# Designing a minibinder against ClpS

Our target is ClpS from Pseudomonadota, the adapter protein that delivers substrates to the ATP-dependent Clp protease.

The target's sequence: MTEVRKIDRAVLVRAADDDERRKSGPDDDGGGDTRKGGADTAIIARPKSKTQRPSLYKVMLLNDDYTPMEFVVHVLERIFGLTNTQAVELMLTVHRRGLAVVGVFSFEVAETKVTQVMDYARRNEHPLQCTMEKE

Our starting binder, 71 residues long: SGLTPEEARAEVKRIIRKIIDLMGDFEEKKGRIIKDGNFESEEDMRREIRKEEAKMIAQAEPLYKRALALQ

The predicted pose of the binder on its target:
Amino acid sequence: MTEVRKIDRAVLVRAADDDERRKSGPDDDGGGDTRKGGADTAIIARPKSKTQRPSLYKVMLLNDDYTPMEFVVHVLERIFGLTNTQAVELMLTVHRRGLAVVGVFSFEVAETKVTQVMDYARRNEHPLQCTMEKE
Amino acid sequence: SGLTPEEARAEVKRIIRKIIDLMGDFEEKKGRIIKDGNFESEEDMRREIRKEEAKMIAQAEPLYKRALALQ
């Protein structure tokens, strides 16, 4: 197996783990236990949505002509944990398509990743843009 | 293909290095285009950059496809 395939696995594992843990918090209709004690069951209506899937968000890097290639590679390695080979492939995608999806995460993780990239780029005086959108 | 798994991994690494070199060549050309500044508009400058970018992509794409195939 070549290094090219590792990007897909690493991205999927992180997104799945974060999303499931954070989205299980809402009271999704507390287990459906009704208080059926009396002859007349005053049934408390349960909320319908108890199987709602957590939303995932794509984190994307946009192409620009002024951020050095080395800086973008550093961002991909340091913040997203990609190998150098994975970063090169993503850079080719950015050049080809104008942007690339770096990963898919839960809302809070995606927001954290975007903030980390933006803060790091601006601290180093680079115009690199990172954004997120619902998948 | 007649490559062993170790030969395939080495070839993938060689291909990735070559793609890095192509991207570096493009970045150098882009830097010269921006520095020279002899364009009537920023749009004309960006158009010239996109021409060089397209040349780099055309050279890199078959290399990328070969690296994928060696997995």
């Amino acid at each position: 197996m070549t290094e090219v395939r590792k990007i897909d696995r690493a991205v999927l594992v992180r997104a799945a783990d974060d999303d499931e843990r954070r989205k299980s918090g809402p009271d999704d209709d507390g287990g459906g236990d009704t208080r059926k004690g009396g002859a007349d069951t005053a049934i408390i209506a349960r909320p319908k949505s108890k199987t709602q899937r957590p939303s995932l968000y794509k984190v994307m890097l946009l192409n620009d002509d002024y951020t050095p290639m080395e800086f973008v590679v550093h961002v991909l390695e340091r913040i997203f944990g990609l190998t150098n080979t994975q970063a090169v492939e993503l850079m080719l995608t950015v050049h080809r398509r104008g942007l690339a999806v770096v990963g898919v995460f839960s809302f809070e993780v995606a927001e954290t990743k975007v903030t980390q990239v933006m803060d790091y780029a601006r601290r180093n005086e680079h115009p690199l843009q990172c954004t997120m959108e619902k998948e | 293909s007649g490559l062993t798994p170790e030969e395939a991994r080495a070839e993938v690494k060689r291909i990735i290095r070559k793609i890095i070199d192509l991207m570096g060549d493009f970045e150098e050309k882009k830097g010269r285009i921006i520095k020279d500044g002899n364009f009537e508009s920023e749009e004309d400058m960006r158009r010239e950059i996109r021409k060089e970018e397209a040349k780099m992509i055309a050279q890199a794409e078959p290399l990328y496809k070969r690296a994928l195939a060696l997995q």

The site on ClpS combines a loop, N63 to P68, that displays acidic D65 and aromatic Y66, with a helical surface where hydrophobic M69, V88, M91 and L92 lie among polar neighbours. The binder faces it with two helices.

Every structure here is computed, and every change in binding is a prediction rather than a measurement. We compare each variant with the reference, the best design so far.

## I20Y/E53R

In the binder's first helix, I20 rests against target V88. In its second, E53 hydrogen-bonds to target N63 and H95. With both replaced, predicted binding is improved, and this becomes the reference.

The binder shifts. Y20 meets target E70 and hydrogen-bonds to N84, while R53 forms a salt bridge with target D65, bonds to the D64 backbone and touches M69 and H95. A positive charge plausibly suits the acidic loop, though we cannot credit either mutation alone.

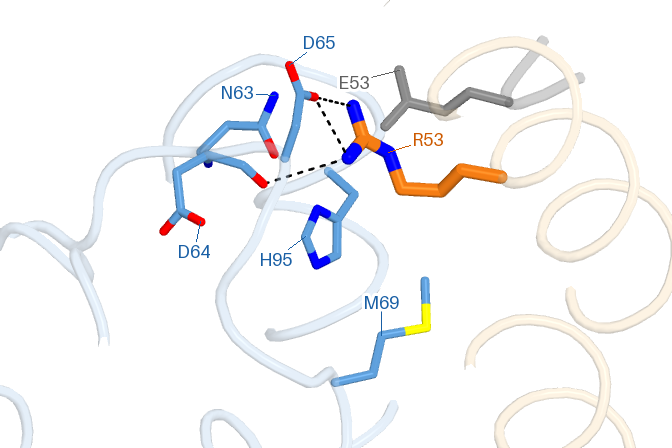
E53R, with the old side chain gray, the new one orange, and target N63, D64, D65, M69 and H95 blue. Here and below, any dashes link polar atoms that lie close in one sampled model; the description keeps to bonds found in a majority of the models.

## I16Q/R50N

Binder I16, in the first helix, touches target T85, and R50, in the second, pairs with target D65. Making both amides brings a large predicted loss.

Q16 hydrogen-bonds to target T85, but N50 hardly reaches D65. The missing salt bridge, the lost hydrophobic side chain, or both could be responsible.

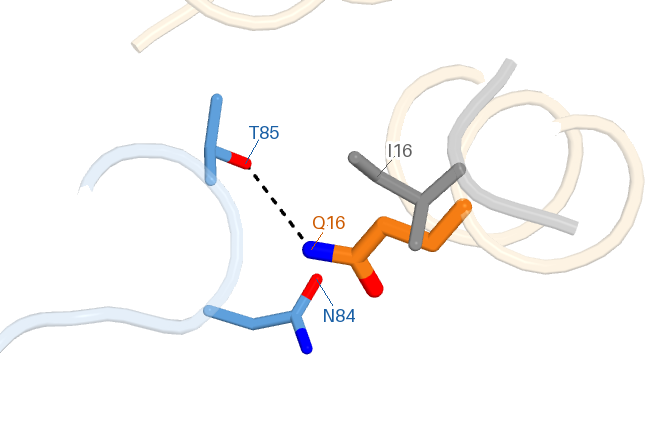
I16Q beside target N84 and T85.

## I16M

Now binder I16, still against target T85, changes alone to methionine. Predicted affinity rises, and we keep the mutation.

M16 reaches both T85 and V88 on the target, although binder I19 lets go of V88. A longer, flexible hydrophobic chain probably fits this patch better.

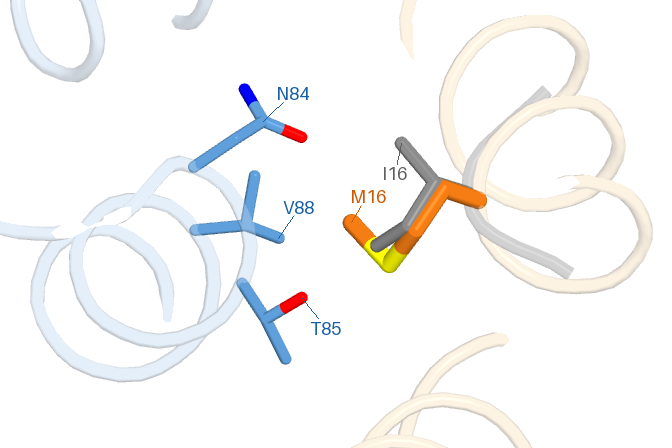
I16M with target N84, T85 and V88.

## I34V

Late in the first helix, binder I34 leans on target Y66. Shortening it to valine leaves predicted binding essentially unchanged, so the reference stays.

V34 makes no lasting contact with ClpS, suggesting that this touch on the ring contributes little.

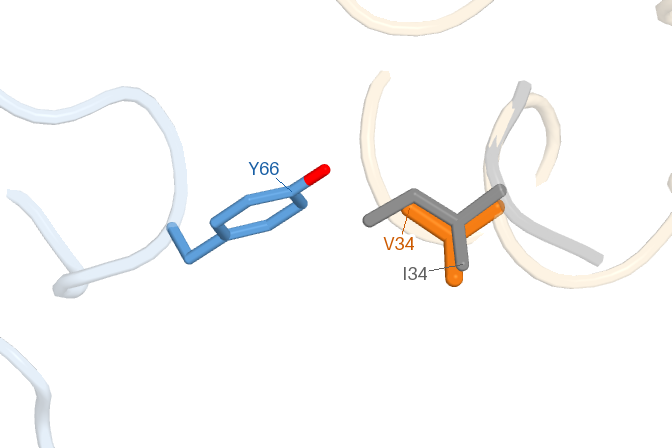
I34V near target Y66.

## Y64I

The binder's Y64, in the second helix, lies against target E89 and L92. With isoleucine there, the variant outperforms the reference in silico and takes its place.

I64 keeps those partners and adds target T85 and V88, while binder A60 settles against L92. A compact aliphatic group seems to nest against this helix better than an aromatic ring.

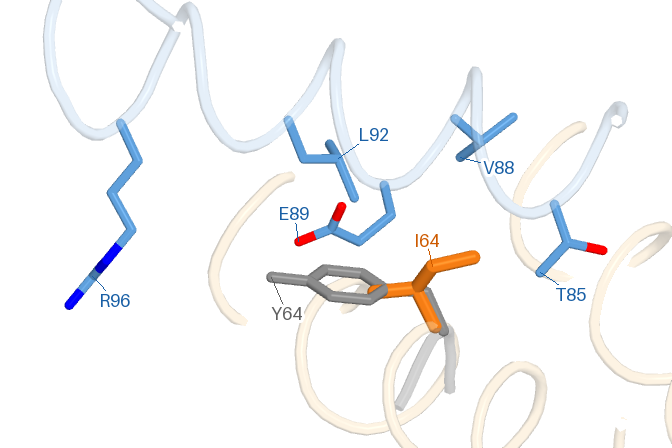
Y64I with target T85, V88, E89, L92 and R96.

## M45I

Binder M45 contacts target Y66 from the second helix. Isoleucine makes no appreciable difference to predicted affinity, and we retain methionine.

I45 only grazes the ring, but binder I49 now contacts it, which may compensate.

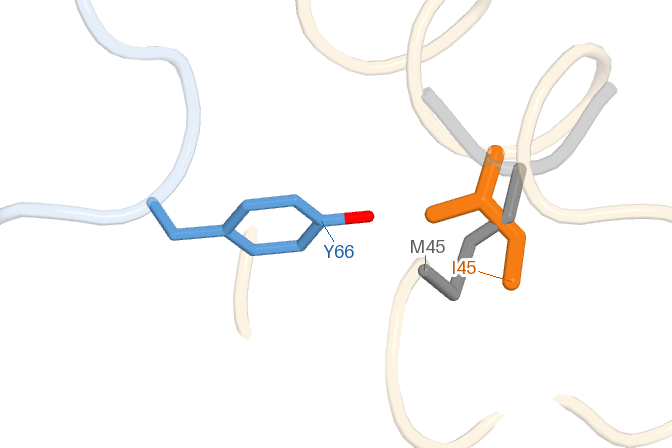
M45I next to target Y66.

## F26A

What happens if we remove the ring of binder F26, which sits against target M69 from the first helix? Predicted binding is about the same, and the reference stands.

Alanine scarcely reaches M69, while binder E27 picks up contact with it. The ring appears dispensable here.

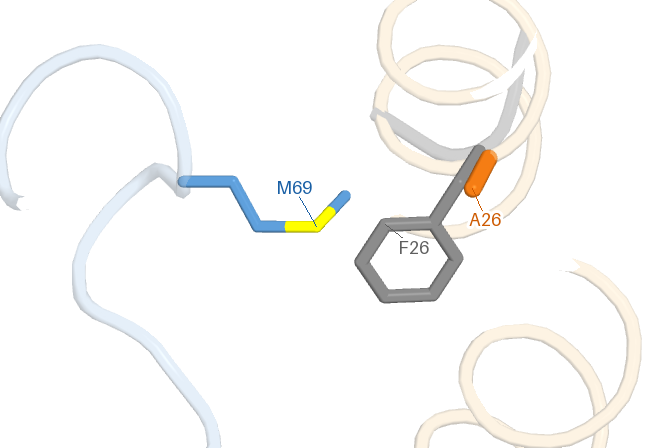
F26A and target M69.

## R46Q

In the second helix, binder R46 lies along target D65 and Y66 and forms a salt bridge with D65. With glutamine, predicted affinity falls, so arginine stays.

Q46 touches only Y66, and binder E27 and K30 lose their hydrogen bonds to the target backbone. Letting go of D65 entirely may loosen the hold around the loop.

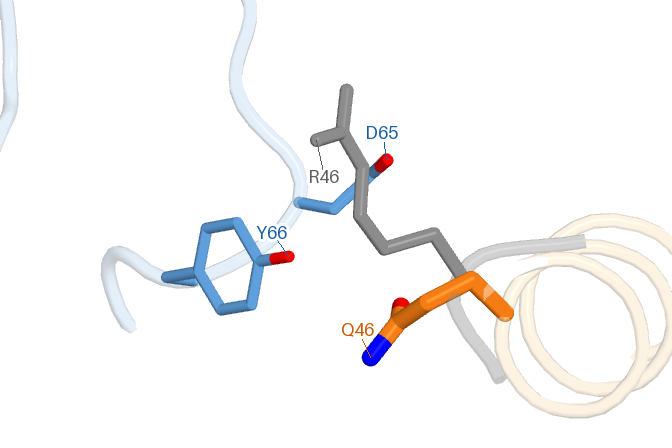
R46Q with target D65 and Y66.

## K30Y/R46Q

We again replace R46, partner of target D65 and Y66, and also change the first helix's K30, which hydrogen-bonds to the Y66 backbone. Predicted binding is sharply reduced.

The binder cannot be placed reliably, so we have no new contacts to interpret. Since R46Q alone costs less, tyrosine probably adds to the damage, perhaps through its bulk.

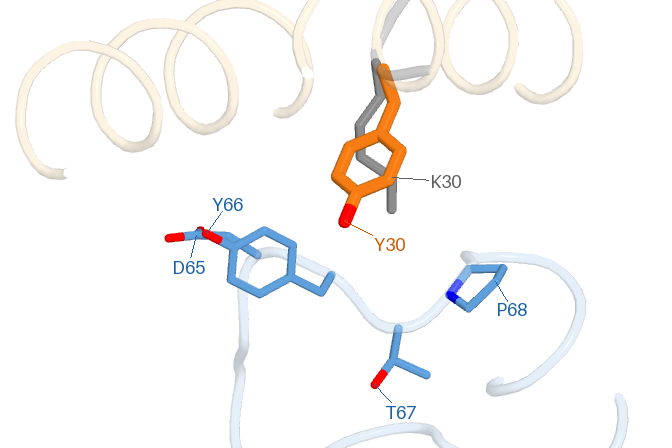
K30Y, with the variant laid onto the reference pose, near target D65, Y66, T67 and P68.

## V12Q

Early in the first helix, binder V12 only brushes target T85. Glutamine leaves predicted affinity level, and we do not adopt it.

Q12 hydrogen-bonds to T85, but binder Q71 loses its own bond to that residue, so we may simply be trading partners.

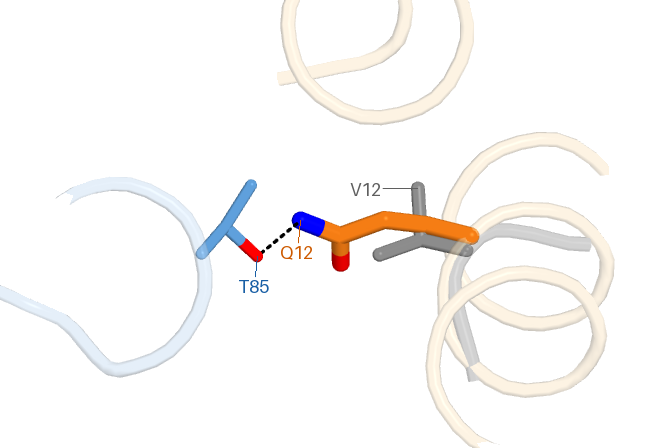
V12Q beside target T85.

## M23I/K30R

Both positions lie in the binder's first helix: M23 contacts target M69, E70 and M91, and K30 bonds to the target's Y66 backbone. The variant roughly matches the reference in silico and is set aside.

I23 retains only M69, whereas R30 lies against Y66 and bonds to the backbone of target D65 and T67. A loss and a gain may cancel, or both changes may matter little.

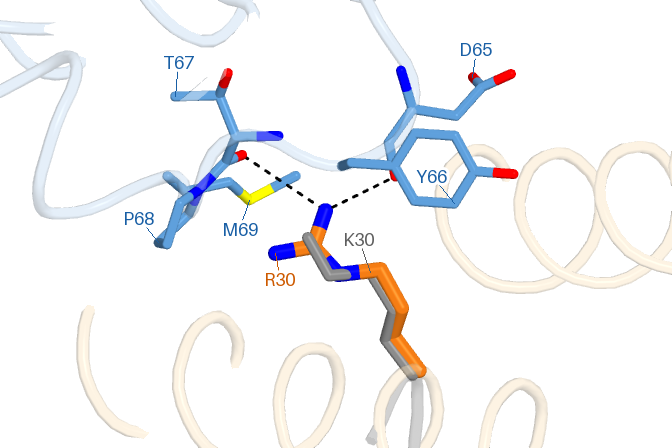
K30R alongside target residues D65 through M69.

## R46I/A60S

In the second helix, we change R46, with its salt bridge to target D65, and A60, which touches target L92. Predicted binding is effectively unchanged, and we keep the reference.

I46 still rests against D65, and S60 against L92. So this salt bridge is not indispensable, at least alongside serine. Isoleucine may preserve a useful contact that glutamine gives up.

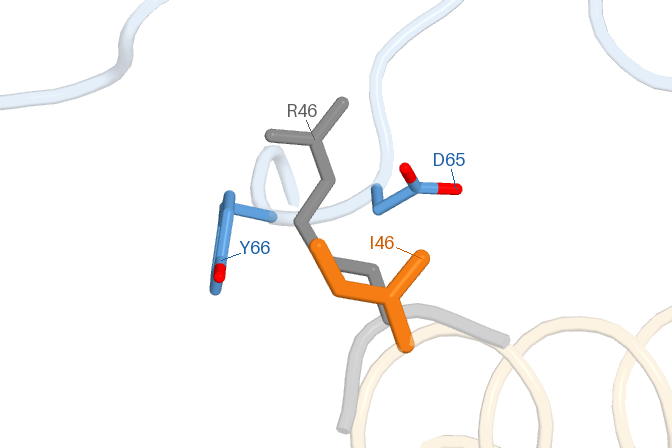
R46I with target D65 and Y66.

## K65R

The binder's K65, in the second helix, has no persistent partner on ClpS. Arginine brings neither a predicted gain nor a loss, and lysine remains.

R65 also stays clear of the target, which probably explains why the swap matters so little.

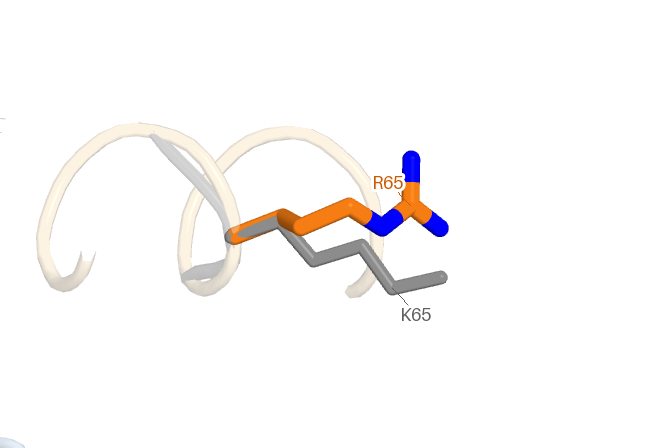
K65R, with no target residue near enough to draw.

## E27V/A60W

Binder E27, in the first helix, touches target P68 and hydrogen-bonds to the M69 backbone, while A60, in the second, meets target L92. This variant underperforms in silico by a wide margin.

W60 reaches target M69, M91 and L92, but V27 disengages, and binder K30, I34 and M45 lose their hold on Y66. Tryptophan may wedge the surfaces apart, though losing the E27 bond could matter as much.

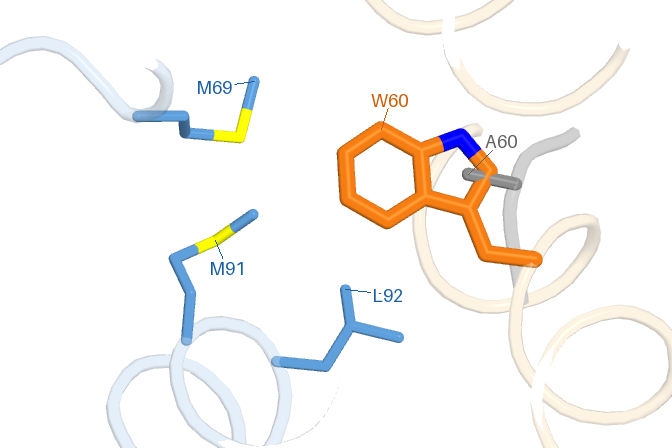
A60W with target M69, M91 and L92.

## E42N/A67F

Toward opposite ends of the binder's second helix, E42 hydrogen-bonds to target Y66 and A67 just skims target T85. Replacing both reduces predicted binding.

N42 loses contact. F67 presses on T85, but binder L68 loses that residue, I64 loses target V88, and A60 loses target L92. The cause could be the missing bond or a ring that disturbs its neighbours.

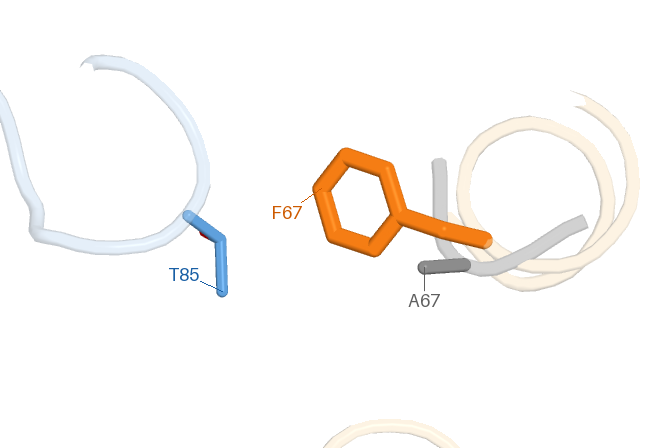
A67F near target T85, with the old binder laid onto the new pose.

## E61M/I64A

In the second helix, binder E61 lies at the edge of target R96, while I64 covers target T85, V88, E89 and L92. With methionine and alanine in their places, predicted affinity falls steeply.

A64 hardly reaches V88 and L92, M61 lands on T85 and V88, and the binder shifts, releasing E27 from target P68 and M69. Methionine may be filling the vacated patch at the expense of the overall fit, but we cannot separate the mutations' effects.

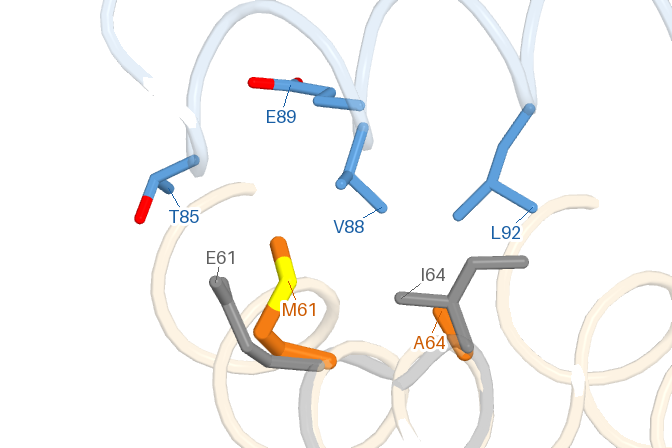
I64A and E61M with target T85, V88, E89 and L92, the old binder laid onto the new pose.

## I16M/I20Y/E53R/Y64I

These are the mutations we carry forward. Together they give the best design of the series, with a large predicted gain over the start and a confidently modelled interface.

Its sequence: SGLTPEEARAEVKRIMRKIYDLMGDFEEKKGRIIKDGNFESEEDMRREIRKERAKMIAQAEPLIKRALALQ

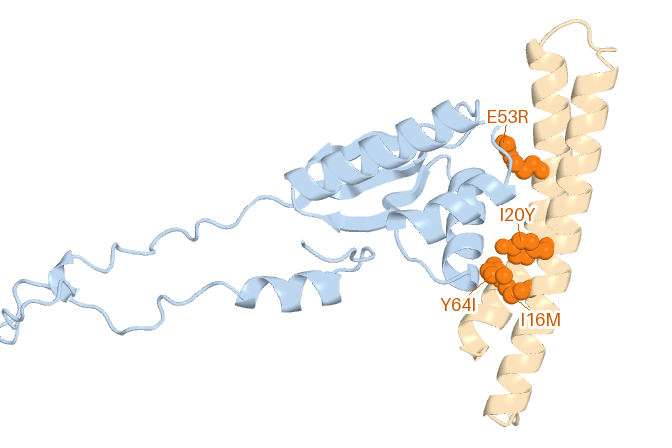
The whole final complex, with ClpS pale blue, the binder pale orange, and side chains that differ from the start as orange spheres.

So what does ClpS want from a binder? On its helical surface around T85, V88 and L92, the predictions favor medium-sized hydrophobic side chains. Methionine at binder position 16 and isoleucine at 64 have the cleanest support, each from a single mutation.

Around the target's acidic loop, they favor positive charge, with binder R46, R50 and R53 converging on D65, although position 46 accepts isoleucine alongside A60S. R53 shares its credit with Y20, which hydrogen-bonds to target N84. Binder E27, K30 and E42 supply hydrogen bonds around target Y66 and M69 that seem worth preserving, while binder positions 12, 26, 34, 45 and 65 tolerate the substitutions tried.

The predictions argue against glutamine at binder position 46, especially with tyrosine at 30. With the caution due to paired mutations, they also discourage large aromatics at 60 and 67, a polar residue at 16, and shortening the side chains at 27, 42, 50 or 64. They favor a binder that fits the hydrophobic patch closely while keeping its hold on the loop.